Editing a minibinder against a UPF0033 domain-containing protein

The target is a UPF0033 domain-containing protein from Chloroflexota.

Target sequence: MDRRQSDRTYQLIGCPDFLSHRKGIPMALKQLDVRGEICPYPMMKTVQALKKLSPADQGLEVITDHAPALETIPTQAARLGYQATIEETGSPEWRITLTRS

Starting binder sequence: GISRKELLDFMKRTLDKIVKYADEKDIKKLKKFSLEQEKEVERMIKNSNFSDEMEEIASFYKDFLGGDAKYLESDEEIEKYKKGVKALVKEYQ

The two are predicted to dock like this:
Amino acid sequence: MDRRQSDRTYQLIGCPDFLSHRKGIPMALKQLDVRGEICPYPMMKTVQALKKLSPADQGLEVITDHAPALETIPTQAARLGYQATIEETGSPEWRITLTRS
Amino acid sequence: GISRKELLDFMKRTLDKIVKYADEKDIKKLKKFSLEQEKEVERMIKNSNFSDEMEEIASFYKDFLGGDAKYLESDEEIEKYKKGVKALVKEYQ
Repeated sequence: MDRRQSDRTYQLIGCPDFLSHRKGIPMALKQLDVRGEICPYPMMKTVQALKKLSPADQGLEVITDHAPALETIPTQAARLGYQATIEETGSPEWRITLTRS
Repeated sequence: GISRKELLDFMKRTLDKIVKYADEKDIKKLKKFSLEQEKEVERMIKNSNFSDEMEEIASFYKDFLGGDAKYLESDEEIEKYKKGVKALVKEYQ
């Protein structure tokens, strides 16, 4: 589908592929790497990072190798209005994607 | 209500017992005590008029006690847990 979906400025630069296929219109998932850290630091750094997100940021990707973070990070993120999905990316390594609910 | 000092004093007393049980390698006591203290922190949050800062401190402590204690199965995990509780208490001293 043509995304003439609304705006405007994006259409006018004349290259829809540039806008829509730009690798990551960098919207919005900031990255936080807390591998090698143990509780409480994965949880605490995640909360600090979530509080620093700008309105343009849709969320945060957290990379951790600390298994308890799989419970503590989603729990704290939910208090701030973010939902979590978890992907195993190594053994042990996970990516926790936190997006606004 | 509970003051910031009273909350931190509770966290320190909880830490002292966690260190004791961790040094004894008593996994069963360590897990049971940690989960009991998680419930106590939850009651404090519910029944106290915490500032935003105090609620954040307490919720971190509660989630650490409940979340990390569930993974304790080995001496290595006990040592990591002990270090984590110490670090959390130190962060807010």

All structures and binding effects here are model predictions, and experiments might show something different.

The first design carried G84M, in the binder's fourth helix, where the glycine only grazed the target's Cys39 and Pro40. Introducing G84M decreased the predicted affinity. No reliable bound pose emerged, perhaps because methionine needs room that this close approach does not offer. The starting binder remained the running best.

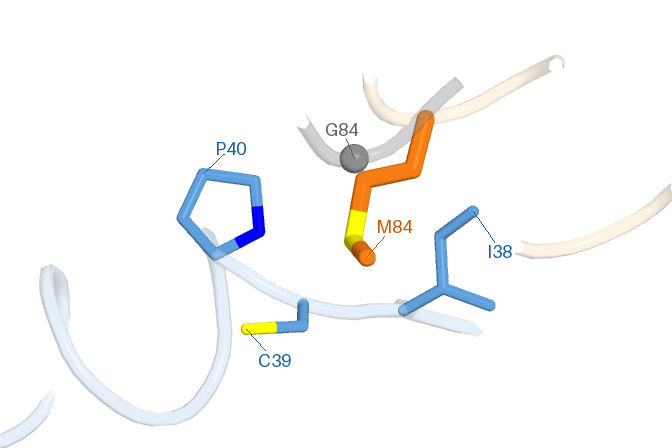
G84M overlaid on the earlier pose near the target's Ile38, Cys39 and Pro40, with the old side chain gray, the new one orange and target residues blue. Throughout, dashed lines are the polar contacts of just the one model drawn; a bond that most other predictions lack is treated as absent in the text.

L88F, in the same helix, replaced a leucine resting against the target's Pro40. With it in place, the target was predicted to be engaged about as well as by the running best. The phenylalanine kept Pro40 and also reached Met44, suggesting that this greasy patch accepts a ring without rewarding it. Leucine stayed.

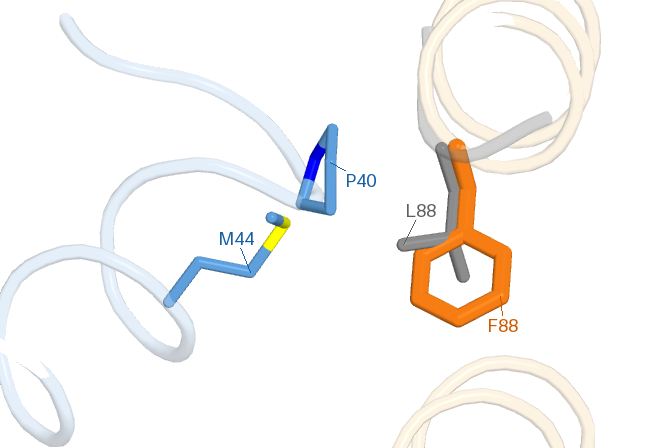
L88F with the target's Pro40 and Met44.

In the binder's third helix, F60D replaced a ring nestled among the target's Met43, Met44, Val47 and Gln76. The model suggested a less potent binder, and the edit was dropped. The variant could not be docked with confidence, probably because a short, charged aspartate suits this largely hydrophobic surface poorly.

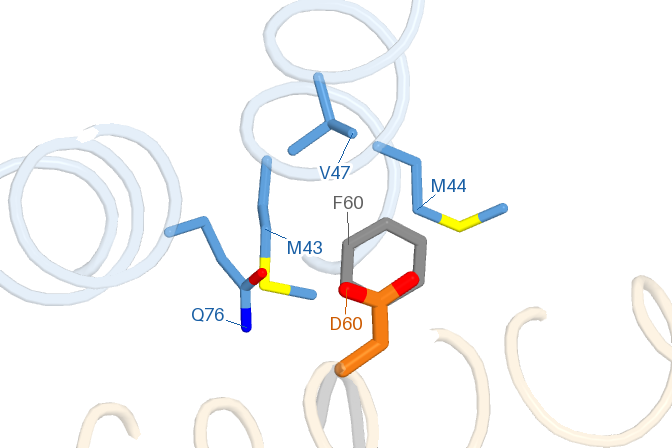
F60D overlaid on the earlier pose near the target's Met43, Met44, Val47 and Gln76.

E56S, one turn earlier, changed a glutamate that formed a salt bridge with the target's Lys51. This binder was predicted to underperform the running best and was set aside. Its pose was uncertain, but serine is short and uncharged, so losing the ion pair is a likely cause.

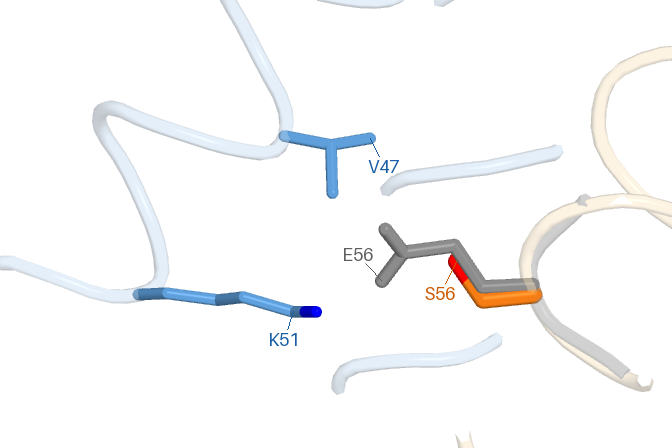
E56S overlaid on the earlier pose near the target's Val47 and Lys51.

The next design combined E56A and K70I in the third helix, where the old residues formed salt bridges with the target's Lys51 and Glu71, respectively. Predicted binding diminished, and neither edit was kept. No dependable pose was found. The result fits a need for charge at position 56, although either edit could have been responsible.

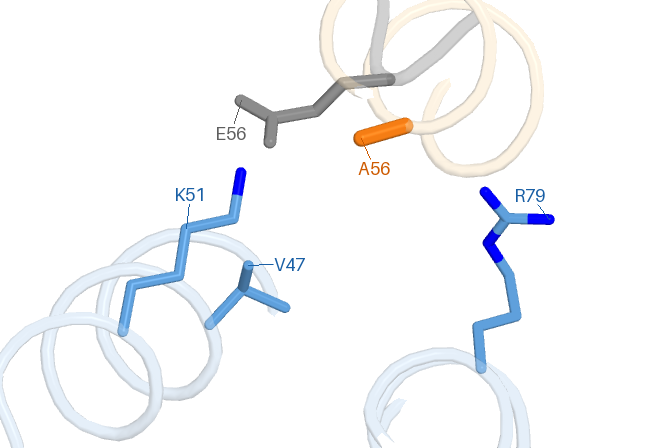
E56A with the target's Val47, Lys51 and Arg79.

L15A shortened a leucine in the binder's first helix that had no lasting contact with the target. Introducing it greatly increased the predicted affinity, making this design the running best. The alanine made no lasting contact either, so its contacts do not explain the gain. A shift in how the binder's helices pack together is one possibility.

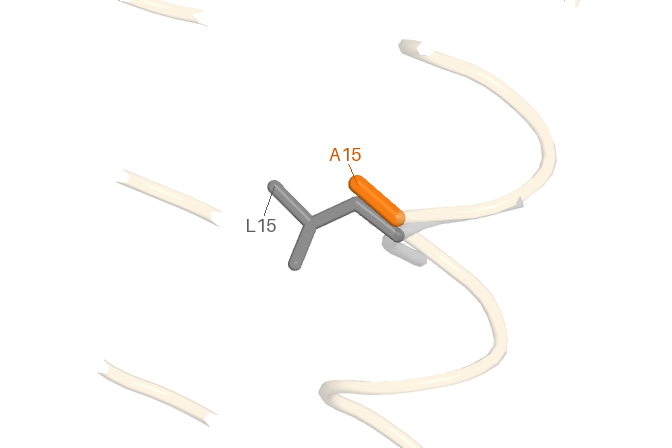
L15A, with no target residue close enough to be drawn.

A87W put tryptophan in the fourth helix, where alanine lay against the target's Tyr41. In the prediction, the target was engaged far worse than by the running best, so alanine stayed. The model found no convincing pose, and the bulky indole may simply have held the two surfaces apart.

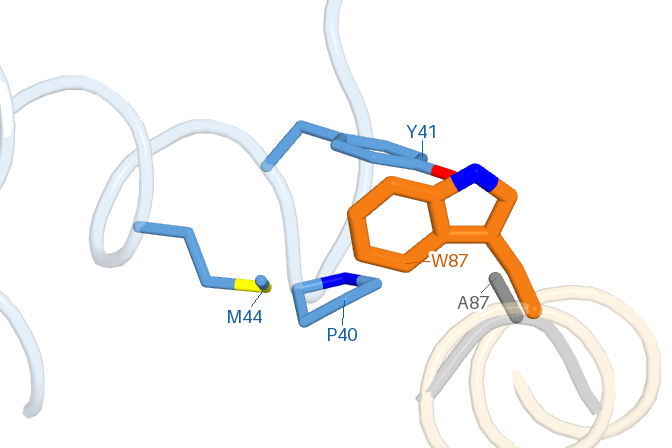
A87W overlaid on the earlier pose near the target's Pro40, Tyr41 and Met44.

D68N neutralized a third-helix aspartate that touched the target's Cys39 and Pro68 and hydrogen-bonded to its His66. The binder was predicted to be far less potent, and the edit was discarded. Asparagine retained only Cys39, while the binder's Phe64 gained the target's Pro40 and its Leu88 gained Met44. The amide may have fitted this loop region less well, though the contacts leave the size of the drop unexplained.

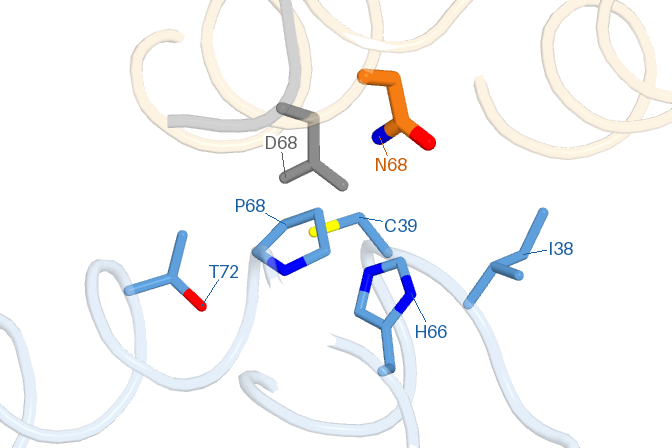
D68N with the target's Ile38, Cys39, His66, Pro68 and Thr72.

S59T and E91L came together. In the running best, Ser59 in the third helix hydrogen-bonded to the target's Gln76 and Arg79 and lay against the latter, while Glu91 in the fourth touched Met44. The pair was predicted to underperform by a wide margin and was not kept. Leu91 still touched Met44, and the binder's Ala87 gained the target's Pro40, but Thr59 lost the hydrogen bonds while staying against Arg79. That loss is a plausible cause, although the edits were not separated.

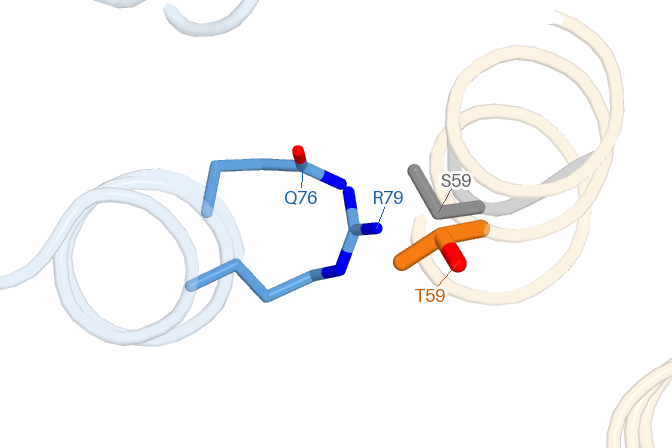
S59T with the target's Gln76 and Arg79.

F60L placed a smaller hydrophobic residue where the binder's ring met the target's Met43, Met44, Val47 and Gln76. Modelled binding diminished, so phenylalanine stayed. Leucine lost Val47, which the binder's Glu56 now touched, and the binder's Tyr71 slipped off the target's Ala67. Leucine probably covered the patch less completely.

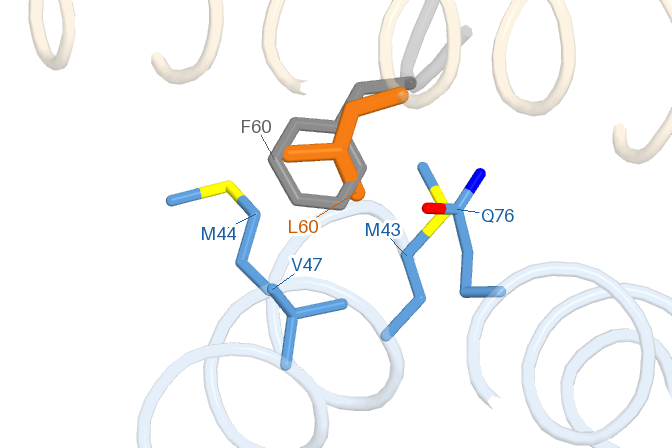
F60L with the target's Met43, Met44, Val47 and Gln76.

D63T changed a third-helix aspartate that rested on the target's Thr75 and hydrogen-bonded to its Gln76. Introducing it sharply increased the predicted affinity, and this design, carrying L15A and D63T, became the running best. Threonine preserved both interactions and added packing against Met43 and Thr72, while the binder's Ala87 reached the target's Pro40. The site seems to suit a residue that offers a hydroxyl for bonding and a methyl for packing, with no charge to bury.

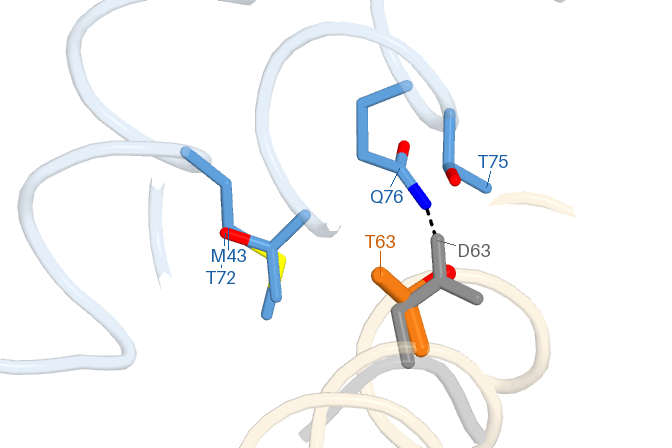
D63T with the target's Met43, Thr72, Thr75 and Gln76.

S59L replaced the binder's serine that hydrogen-bonded to the target's Gln76 and Arg79. The target was predicted to be engaged worse than by the running best, and serine was retained. Leucine kept the backbone bond to Gln76 and the packing against Arg79, but could make no side-chain hydrogen bonds. The binder's Glu55 also lost its salt bridge to Arg79. Together with the threonine variant, this suggests that the site prefers a small, well-placed hydroxyl.

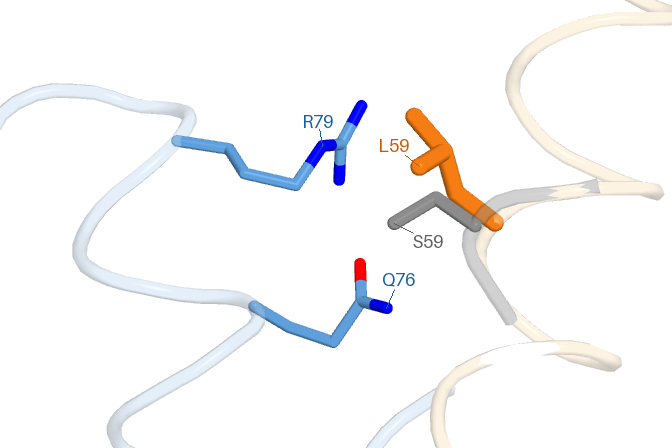
S59L with the target's Gln76 and Arg79.

E55Q and K70H altered third-helix residues that formed salt bridges with the target's Arg79 and Glu71, respectively. The binder was predicted to be about equally potent, and the running best stood. Both new residues only brushed their former partners. These ion pairs may contribute little, as is common for charges exposed to water.

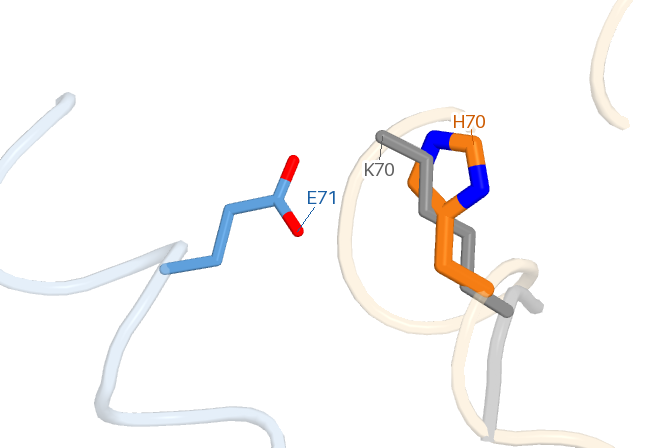
K70H with the target's Glu71.

S34A changed a serine in the binder's second helix that made no persistent target contact. The design roughly matched the running best in the prediction and was not carried forward. Alanine also stayed clear of the target, and this small swap presumably disturbed little.

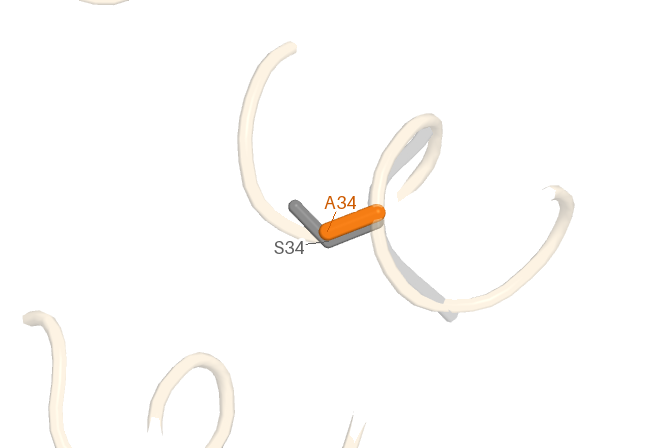
S34A, with no target residue close enough to be drawn.

F60L was then paired with D68L. The binder's Phe60 had covered the target's Met43, Met44, Val47 and Gln76, while its Asp68 had touched Cys39 and Pro68 and bonded to His66. Predicted binding was about preserved, and neither edit was adopted. Leu60 again lost Val47, and Leu68 kept the packing without the hydrogen bond, so that bond appears dispensable here. Among other shifts, the binder's Phe64 gained the target's Pro40 and its Glu55 lost the Arg79 salt bridge. D68L might have offset a cost of F60L, but it was never tried alone, and D63T was now present too.

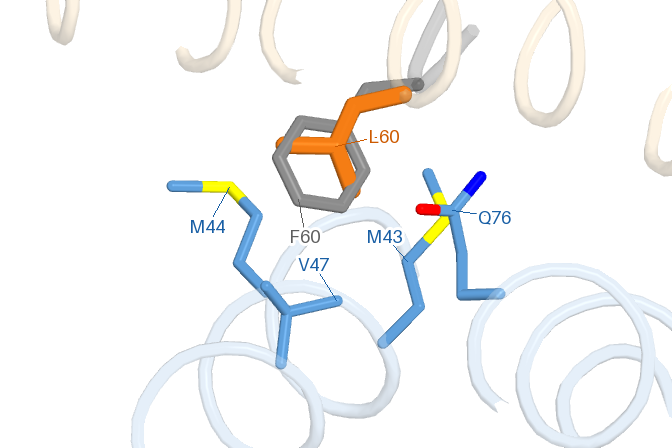
F60L with the target's Met43, Met44, Val47 and Gln76.

Y81F and E91K were combined in the fourth helix, where Tyr81 had no stable target contact and Glu91 touched the target's Met44. Introducing them increased the predicted affinity, and both joined the running best. Phe81 skimmed the target's Cys39, and Lys91 stayed on Met44. The binder's Phe64, Lys70 and Leu88 gained packing against the target's Pro40, Glu71 and Met44, respectively, while its Asp68, Tyr71 and Ala87 lost Pro68, Ala67 and Pro40. The interface may have settled into a better fit, but neither edit can be credited alone.

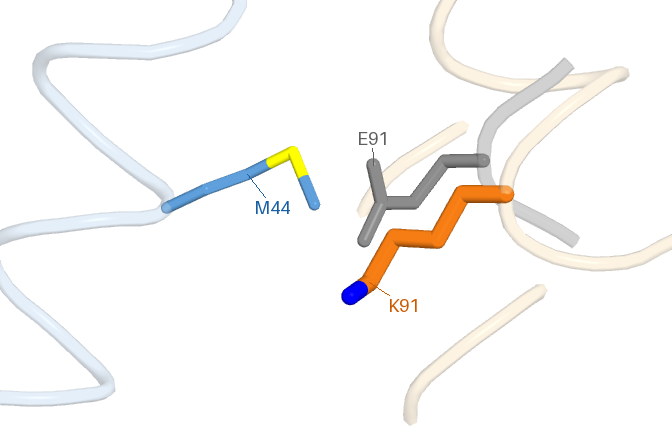
E91K with the target's Met44.

The best design overall carried L15A, D63T, Y81F and E91K. It had a confidently modelled interface and was predicted to bind far better than the starting binder.

Final binder sequence: GISRKELLDFMKRTADKIVKYADEKDIKKLKKFSLEQEKEVERMIKNSNFSDEMEEIASFYKTFLGGDAKYLESDEEIEKFKKGVKALVKKYQ

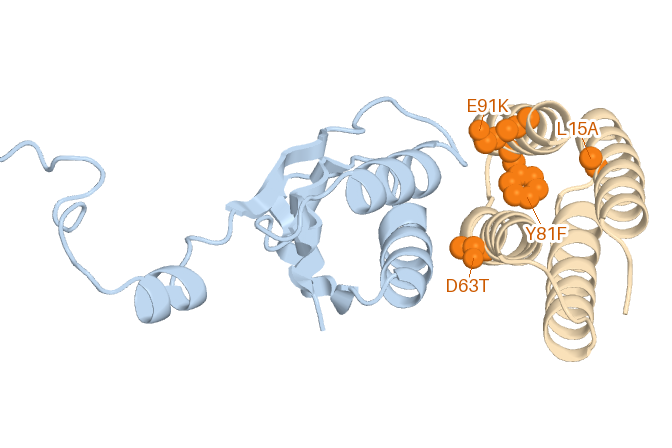
The whole final complex, with the target pale blue, the binder pale orange and side chains that differ from the start shown as orange spheres.

For this target, the predictions favor an interface carried by the binder's third and fourth helices. At its center, they favor a large hydrophobic residue at 60, preferably phenylalanine, over the target's Met43, Met44 and Val47, and threonine at 63 to pack against Met43, Thr72 and Thr75 while bonding to Gln76. Beside these, they favor serine at 59 for the target's Gln76 and Arg79, and glutamate at 56 for its Lys51. The binder's Phe64 and a leucine or phenylalanine at 88 cover the target's Pro40 region. Alanine at 15 is favored for unclear reasons, as is the pairing of Phe81 with Lys91, whereas the charges at 55 and 70 appear optional.

The predictions argue against bulk at binder positions 84 and 87, aspartate at 60, leucine at 59 and removing the charge at 56. At 68 they disfavor asparagine, although leucine was tolerated alongside F60L.